Side-chain substitutions in an antibody Fv modelled against a Methylococcales transcriptional regulator

The binder covered a largely helical surface of a transcriptional regulator from Methylococcales, where acidic side chains lay among aliphatic and aromatic ones. All structures and binding outcomes described here were predicted by computer, not measured.

Target sequence: METLIPVSNDILDHYTKLCESVPLYPLHSEQDYDKAVVILNYLLDAGGANENHPLARLVDALGVFIGEYETHHEYLQ

Starting Fv: VH: QVQLQESGPGLVAPSQSLSITCTVSGFSLTVFDINWVRQPPGKGLEWLGMIRRDGLKAYNSALKSRLSISKDNSKSQVFLKMNSLHTDDTARYYCARSRAFIMQYWGQGTTLTVSS VL: DIVLTQSPASLSASVGETVTITCRASGNIGIRLAWYQQKQGKSPQLLVYSASYLKDGVPSRFSGSGSGTQYSLKINSLQPEDFGSYYCQHGRGFPLTFGGGTKLEIK

In silico complex, binder last:
Amino acid sequence: METLIPVSNDILDHYTKLCESVPLYPLHSEQDYDKAVVILNYLLDAGGANENHPLARLVDALGVFIGEYETHHEYLQ
Amino acid sequence: QVQLQESGPGLVAPSQSLSITCTVSGFSLTVFDINWVRQPPGKGLEWLGMIRRDGLKAYNSALKSRLSISKDNSKSQVFLKMNSLHTDDTARYYCARSRAFIMQYWGQGTTLTVSS
Amino acid sequence: DIVLTQSPASLSASVGETVTITCRASGNIGIRLAWYQQKQGKSPQLLVYSASYLKDGVPSRFSGSGSGTQYSLKINSLQPEDFGSYYCQHGRGFPLTFGGGTKLEIK
């Protein structure tokens, strides 16, 4: 069930499972971006809107990838 | 809990300048973006601009020459300045928190009347 | 700038009826559309994001649909608390813009 992550391949397994739901990686297409925004809002609803909730860090991390896409595809700086 | 509150002068004469402050709590201005939206009496919503968490800004195309948005992250405050006011600028002014264009939380708004 | 055209501009309906409000974009915005409800004298509140996803706490009688340039907000089994104004808003680049609004009045 829950596995600690010392020095094994558990990091790969946990990252792979997390990424099935939350795209914690660079976004390369409009479809990737749109899905990431939907997931961001789901996390906000699940409690991540509150800075003290554990999901707030996941919101921030996902938001970094969303923001990177926006900077390169949606904005002039 | 996420809160936004606008404060401003209420009444301003034409040709003067407006300064409205949005004070936020429950989140960091380094994580979320703040939008300014206004609504003239009996009319619809008009987006004025936003300041992104990293300080990047965007403005309404028609109002860009008269608008300035800035913030102080440490004070949890965002500032809207508008120059050369007309009576058409009479409206309720809102700040709203967003990430990726979606405005999830709004302040109560503050009314600005532009009149002699 | 992308222009959002809402129709109808105003609408009267009875409790229990189903109503549909439309929003048309002047250019392709994909699913980057949000719907807001504004009750008389109150701030706008998010109802729908990314065209079809309900904000948490929004009753399931609300539904959003559409992509590209045409979008709808549907309210099944209209309730007295649903009266007010409804706005669509796009997120395809800047400036962000709102539709002109739809005023929903209960008969």

Residues are numbered sequentially along each chain. The prefixes H: and L: denote the binder's heavy and light chains, and target residues have no prefix. Each trial was compared with the parent sequence, the best design up to that point.

1. In the L:Tyr49 to Ile variant, predicted recognition of the target was poorer. The framework tyrosine had rested against Val38 and Asn41, whereas isoleucine met Glu70 in a shifted pose. The ring probably helped to seat the light chain.

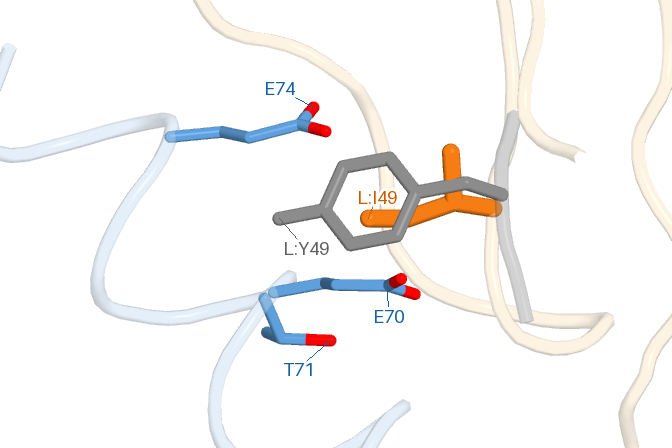
L:Tyr49 to Ile near Glu70, Thr71 and Glu74, with the old binder overlaid on the new pose (old side chain gray, new orange, target blue). Each close-up shows one of several predicted models, with close polar atoms joined by dashes; the discussion ignores those that don't recur across predictions.

2. The complex bearing L:Ile31 to Pro was predicted to be about as tight as that of the parent sequence. Proline, also compact and nonpolar, kept the contact with Asp34. A hydrogen bond from H:Gln104 to Asn41 disappeared at no evident cost.

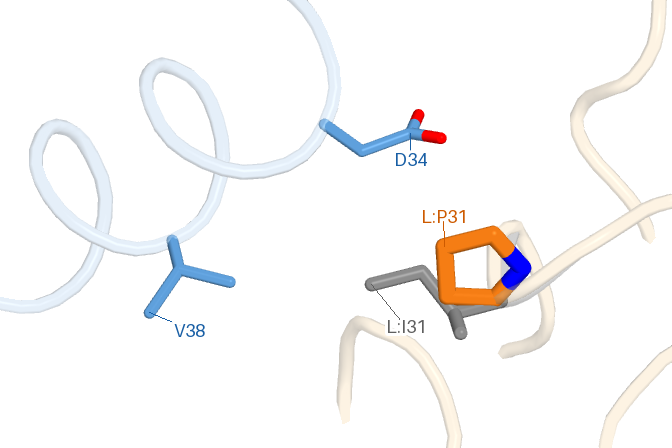
L:Ile31 to Pro, with Asp34 and Val38.

3. With L:Ser50 to Lys and L:Phe94 to Leu, predicted affinity fell sharply. Serine had grazed Val37 and Val38, and phenylalanine had lain against Tyr75. The variant could not be placed reliably on the target. A long, charged lysine may have suited the valines poorly, but neither substitution was isolated.

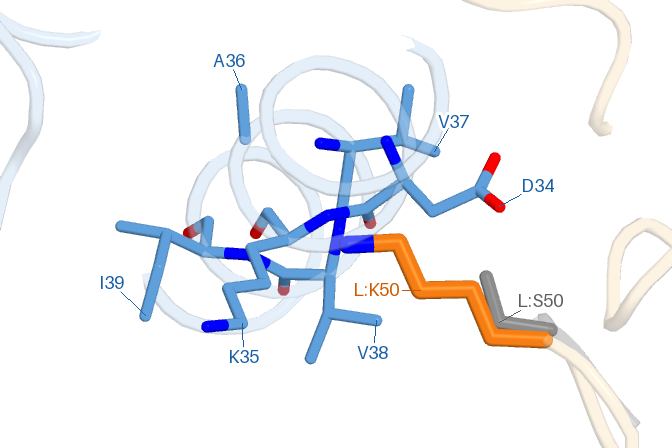
L:Ser50 to Lys overlaid on the earlier pose, with target residues Asp34 to Ile39.

4. In the L:Asp56 to Ile variant, modelled recognition was intact. Both residues lay against Asp45 and hydrogen-bonded to it through their backbone, which may explain why the side chain mattered little.

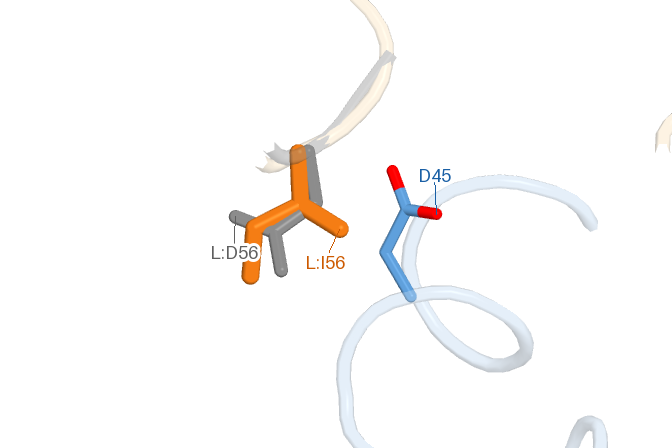
L:Asp56 to Ile, with Asp45.

5. The complex bearing H:Gly26 to Ser, L:Ser50 to Tyr and L:Phe94 to Met was predicted to be looser. Serine gained a backbone hydrogen bond with Glu51, tyrosine bonded to Asp34 and covered Val37, and methionine contacted Leu76 instead of Tyr75. However, the H:Arg52–Thr71 hydrogen bond and the L:Arg32–Glu74 and L:Arg92–Glu30 salt bridges were lost, perhaps outweighing those gains.

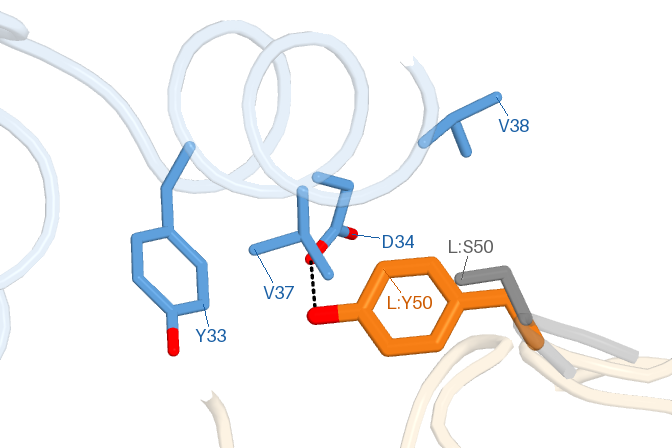
L:Ser50 to Tyr, with Tyr33, Asp34, Val37 and Val38.

6. With H:Ile102 to Asp, L:Asp56 to Asn and L:Arg92 to Thr, computed affinity fell. Aspartate bonded to Asn41, which isoleucine had only brushed, while H:Gln104 lost its bond there. Asparagine retained the Asp45 contacts, and threonine gave up the Glu30 salt bridge. Added negative charge may have been unfavorable on this acidic surface, although the three effects could not be separated.

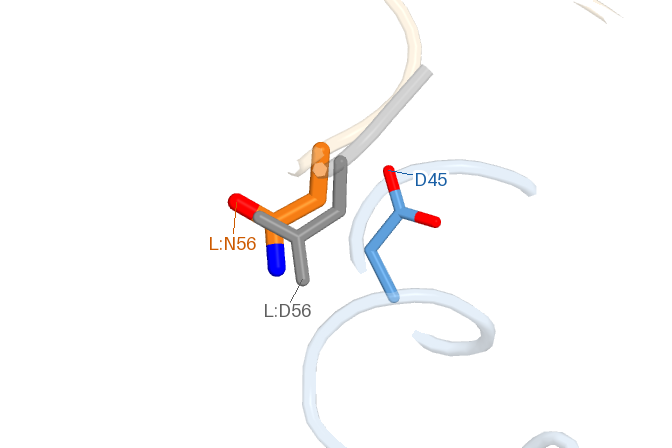
L:Asp56 to Asn, with Asp45.

7. In the L:Tyr49 to Asp variant, predicted recognition was much poorer, and no dependable pose emerged. Aspartate removed the ring from Val38 and Asn41 and would have put a negative charge near Asp45. As in the first trial, a smaller side chain seemed unable to replace tyrosine.

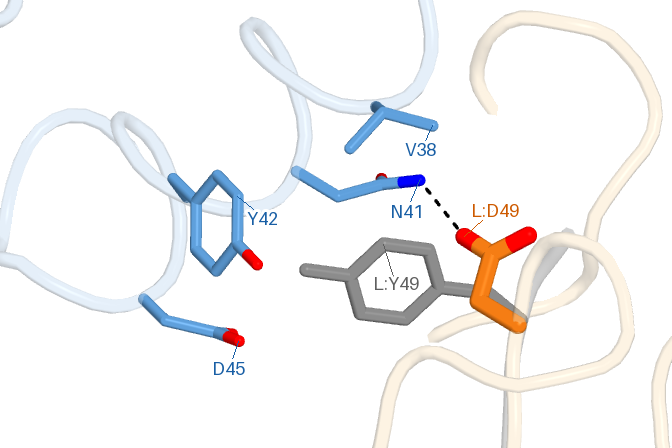
L:Tyr49 to Asp, with Val38, Asn41, Tyr42 and Asp45.

8. The complex bearing H:Phe27 to Leu, H:Phe32 to Ser and H:Leu56 to Ile was expected to be about as stable as before. Leucine remained peripheral near Glu51, serine lost the packing on Leu44, and isoleucine lost a faint Tyr75 contact. New packing of H:Phe101 against Glu70 may have compensated.

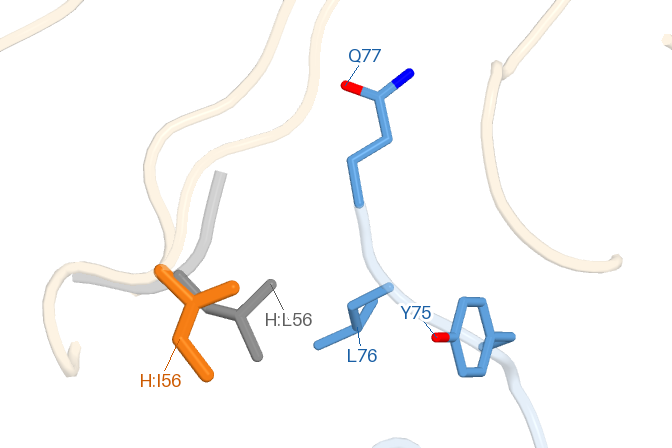
H:Leu56 to Ile, with Tyr75, Leu76 and Gln77.

9. With L:Arg92 to Thr, predicted affinity rose, and this variant became the parent sequence. Threonine only skimmed Tyr75, and both the L:Arg92–Glu30 and L:Arg32–Glu74 salt bridges vanished. The gain may have come from the heavy chain, where H:Val2 reached Ala49, H:Gly26 formed a backbone hydrogen bond with Glu51, and H:Phe101 met Glu70. The decline in trial 6 therefore probably involved the accompanying substitutions.

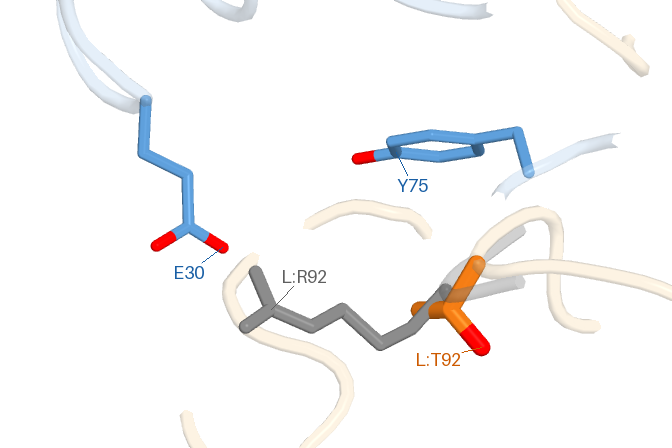
L:Arg92 to Thr, with Glu30 and Tyr75.

10. In the variant with H:Leu56 to Asn and L:Ile31 to Thr, modelled recognition was far poorer. Both replaced a hydrophobic side chain with a polar one. Asparagine lost leucine's contact with Leu76, threonine scarcely reached Asp34, and L:Tyr49 left Val38 as the pose moved. Either substitution could have been responsible.

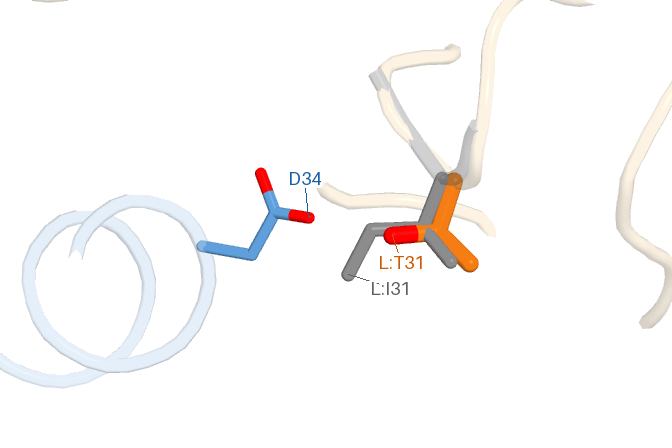
L:Ile31 to Thr, with Asp34.

11. The complex bearing L:Ile31 to Phe was predicted to be much looser. Although larger, phenylalanine made little contact with Asp34, and L:Tyr49 again parted from Val38. Together with the proline and threonine variants, this suggested that the CDR-L1 site suited a compact, nonpolar residue.

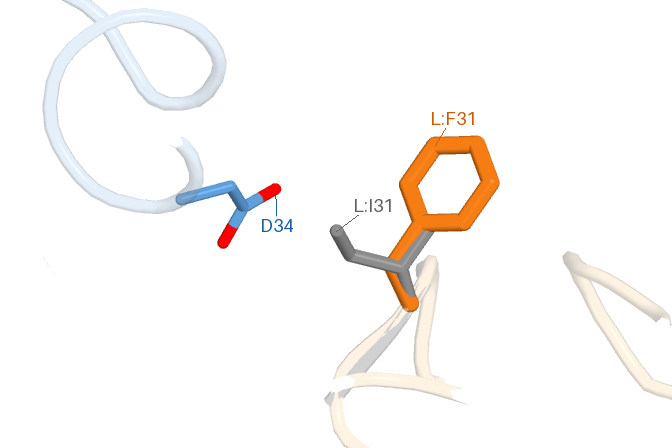
L:Ile31 to Phe, with Asp34.

12. With H:Phe101 to His, computed affinity stayed about where it was. This CDR-H3 position traded packing on Glu70, Tyr75 and Leu76 for a hydrogen bond and close contact with Glu74, a natural partner for an imidazole. H:Arg52 and H:Leu56 moved against Tyr75 while H:Val2 left Ala49, in an apparently even exchange.

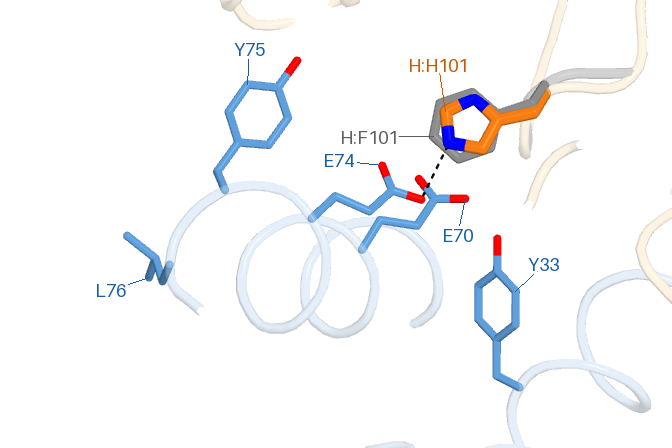
H:Phe101 to His, with Tyr33, Glu70, Glu74, Tyr75 and Leu76.

13. In the variant with H:Ile102 to Thr and L:Gly91 to Met, predicted recognition was poorer. Threonine lost isoleucine's marginal contacts with Val37 and Asn41, methionine engaged Tyr75 no better than glycine had, and H:Val2 left Ala49. These small differences did not clearly explain the decline.

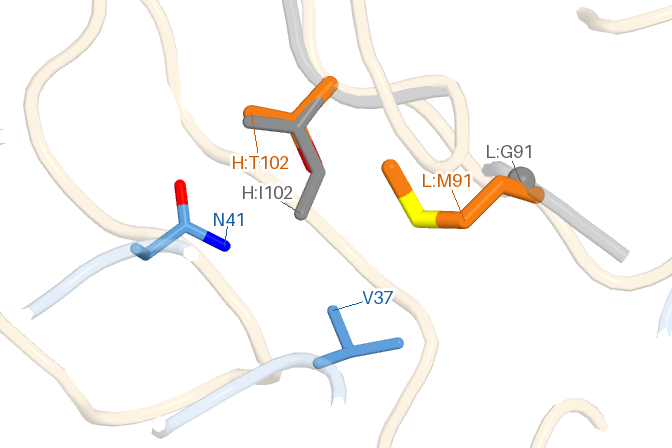
H:Ile102 to Thr and L:Gly91 to Met, with Val37 and Asn41.

14. The complex bearing H:Arg99 to Gln, L:Tyr53 to Asn and L:Phe94 to Leu was predicted to be tighter, and all three were carried forward. Glutamine kept arginine's packing on Leu40 but released Gly63. Asparagine stayed against Val38 and hydrogen-bonded to Tyr42, where tyrosine had only packed. Leucine retained Leu76 and exchanged packing on Tyr75 for a backbone hydrogen bond. Elsewhere, H:Phe32 reached Val59, H:Arg52 paired with Glu70, and H:Arg53 bonded to the Asp60 backbone. Smaller side chains may have allowed closer seating, though none could be credited individually. The tolerance of L:Leu94 here pointed tentatively to L:Lys50 as the difficulty in trial 3.

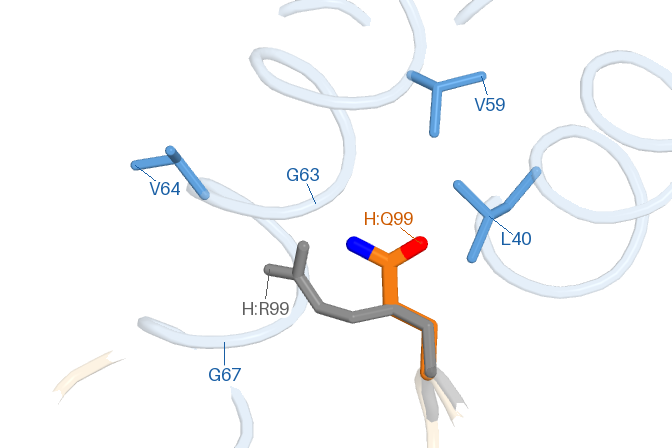
H:Arg99 to Gln, with Leu40, Val59, Gly63, Val64 and Gly67.

15. With H:Phe101 to His and L:Thr92 to Arg, predicted affinity rose, and this variant became the parent sequence. Histidine again traded phenylalanine's packing for a bond to Glu74, and arginine restored the Glu30 salt bridge. H:Arg52 and H:Leu56 settled on Tyr75, although H:Arg52 lost Glu70, which now lay close to the like-charged H:Asp33. Histidine alone had been neutral and removing this arginine had helped, so the benefit probably depended on their pairing or on the substitutions from trial 14.

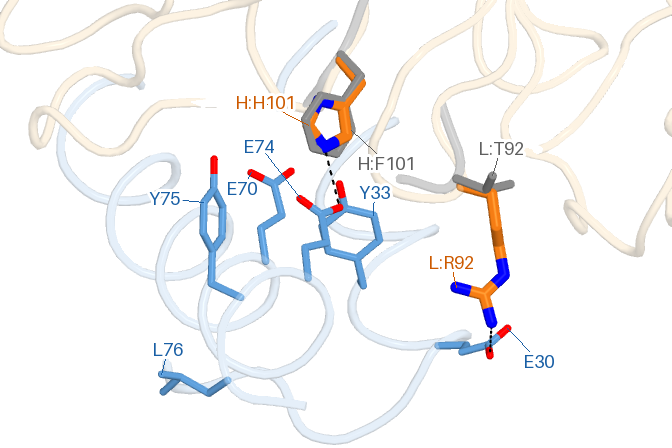
H:Phe101 to His and L:Thr92 to Arg, with Glu30, Tyr33, Glu70, Glu74, Tyr75 and Leu76.

16. In the H:Lys57 to Arg variant, modelled recognition was essentially unchanged, and lysine was kept. Both basic residues bonded to Tyr75 through their backbone, so the exchange probably offered nothing new.

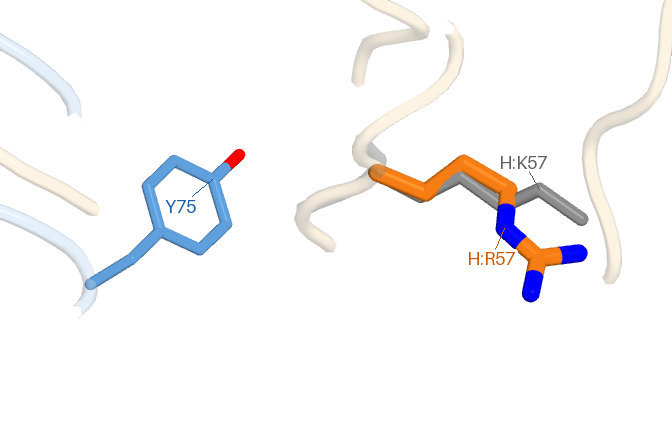
H:Lys57 to Arg, with Tyr75.

The best design was that of trial 15, which had a confidently modelled interface and was predicted to bind far better than the starting Fv. It differed by H:Arg99 to Gln, H:Phe101 to His, L:Tyr53 to Asn and L:Phe94 to Leu.

Final Fv: VH: QVQLQESGPGLVAPSQSLSITCTVSGFSLTVFDINWVRQPPGKGLEWLGMIRRDGLKAYNSALKSRLSISKDNSKSQVFLKMNSLHTDDTARYYCARSQAHIMQYWGQGTTLTVSS VL: DIVLTQSPASLSASVGETVTITCRASGNIGIRLAWYQQKQGKSPQLLVYSASNLKDGVPSRFSGSGSGTQYSLKINSLQPEDFGSYYCQHGRGLPLTFGGGTKLEIK

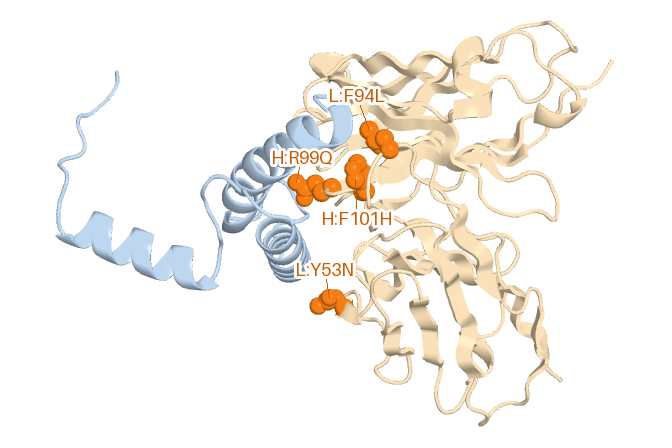
The final complex, with the target pale blue, the binder pale orange and side chains that differ from the start as orange spheres.

Overall, the predictions favored an aromatic ring at L:49 beside Asn41 and a compact, nonpolar residue at L:31 against Asp34. The best model met the target's acids with basic side chains: L:Arg32 at Glu30 and Asp34, L:Lys55 at Asp45, H:Arg53 at Asp60 and, depending on context, L:Arg92 at Glu30. Tyr75 was held by H:Arg52, H:Leu56 and L:Leu94. The amides H:Gln99 and L:Asn53, against Leu40 and Val38, and H:His101, bonded to Glu74, were favored as parts of combinations. Positions that hydrogen-bonded through their backbone, L:56 and H:57, tolerated single substitutions. The predictions argued against a smaller or acidic residue at L:49 and a bulky ring at L:31. Less certainly, because they were tried only alongside other substitutions, they disfavored large side chains at L:50 and polar ones at L:31 or H:102.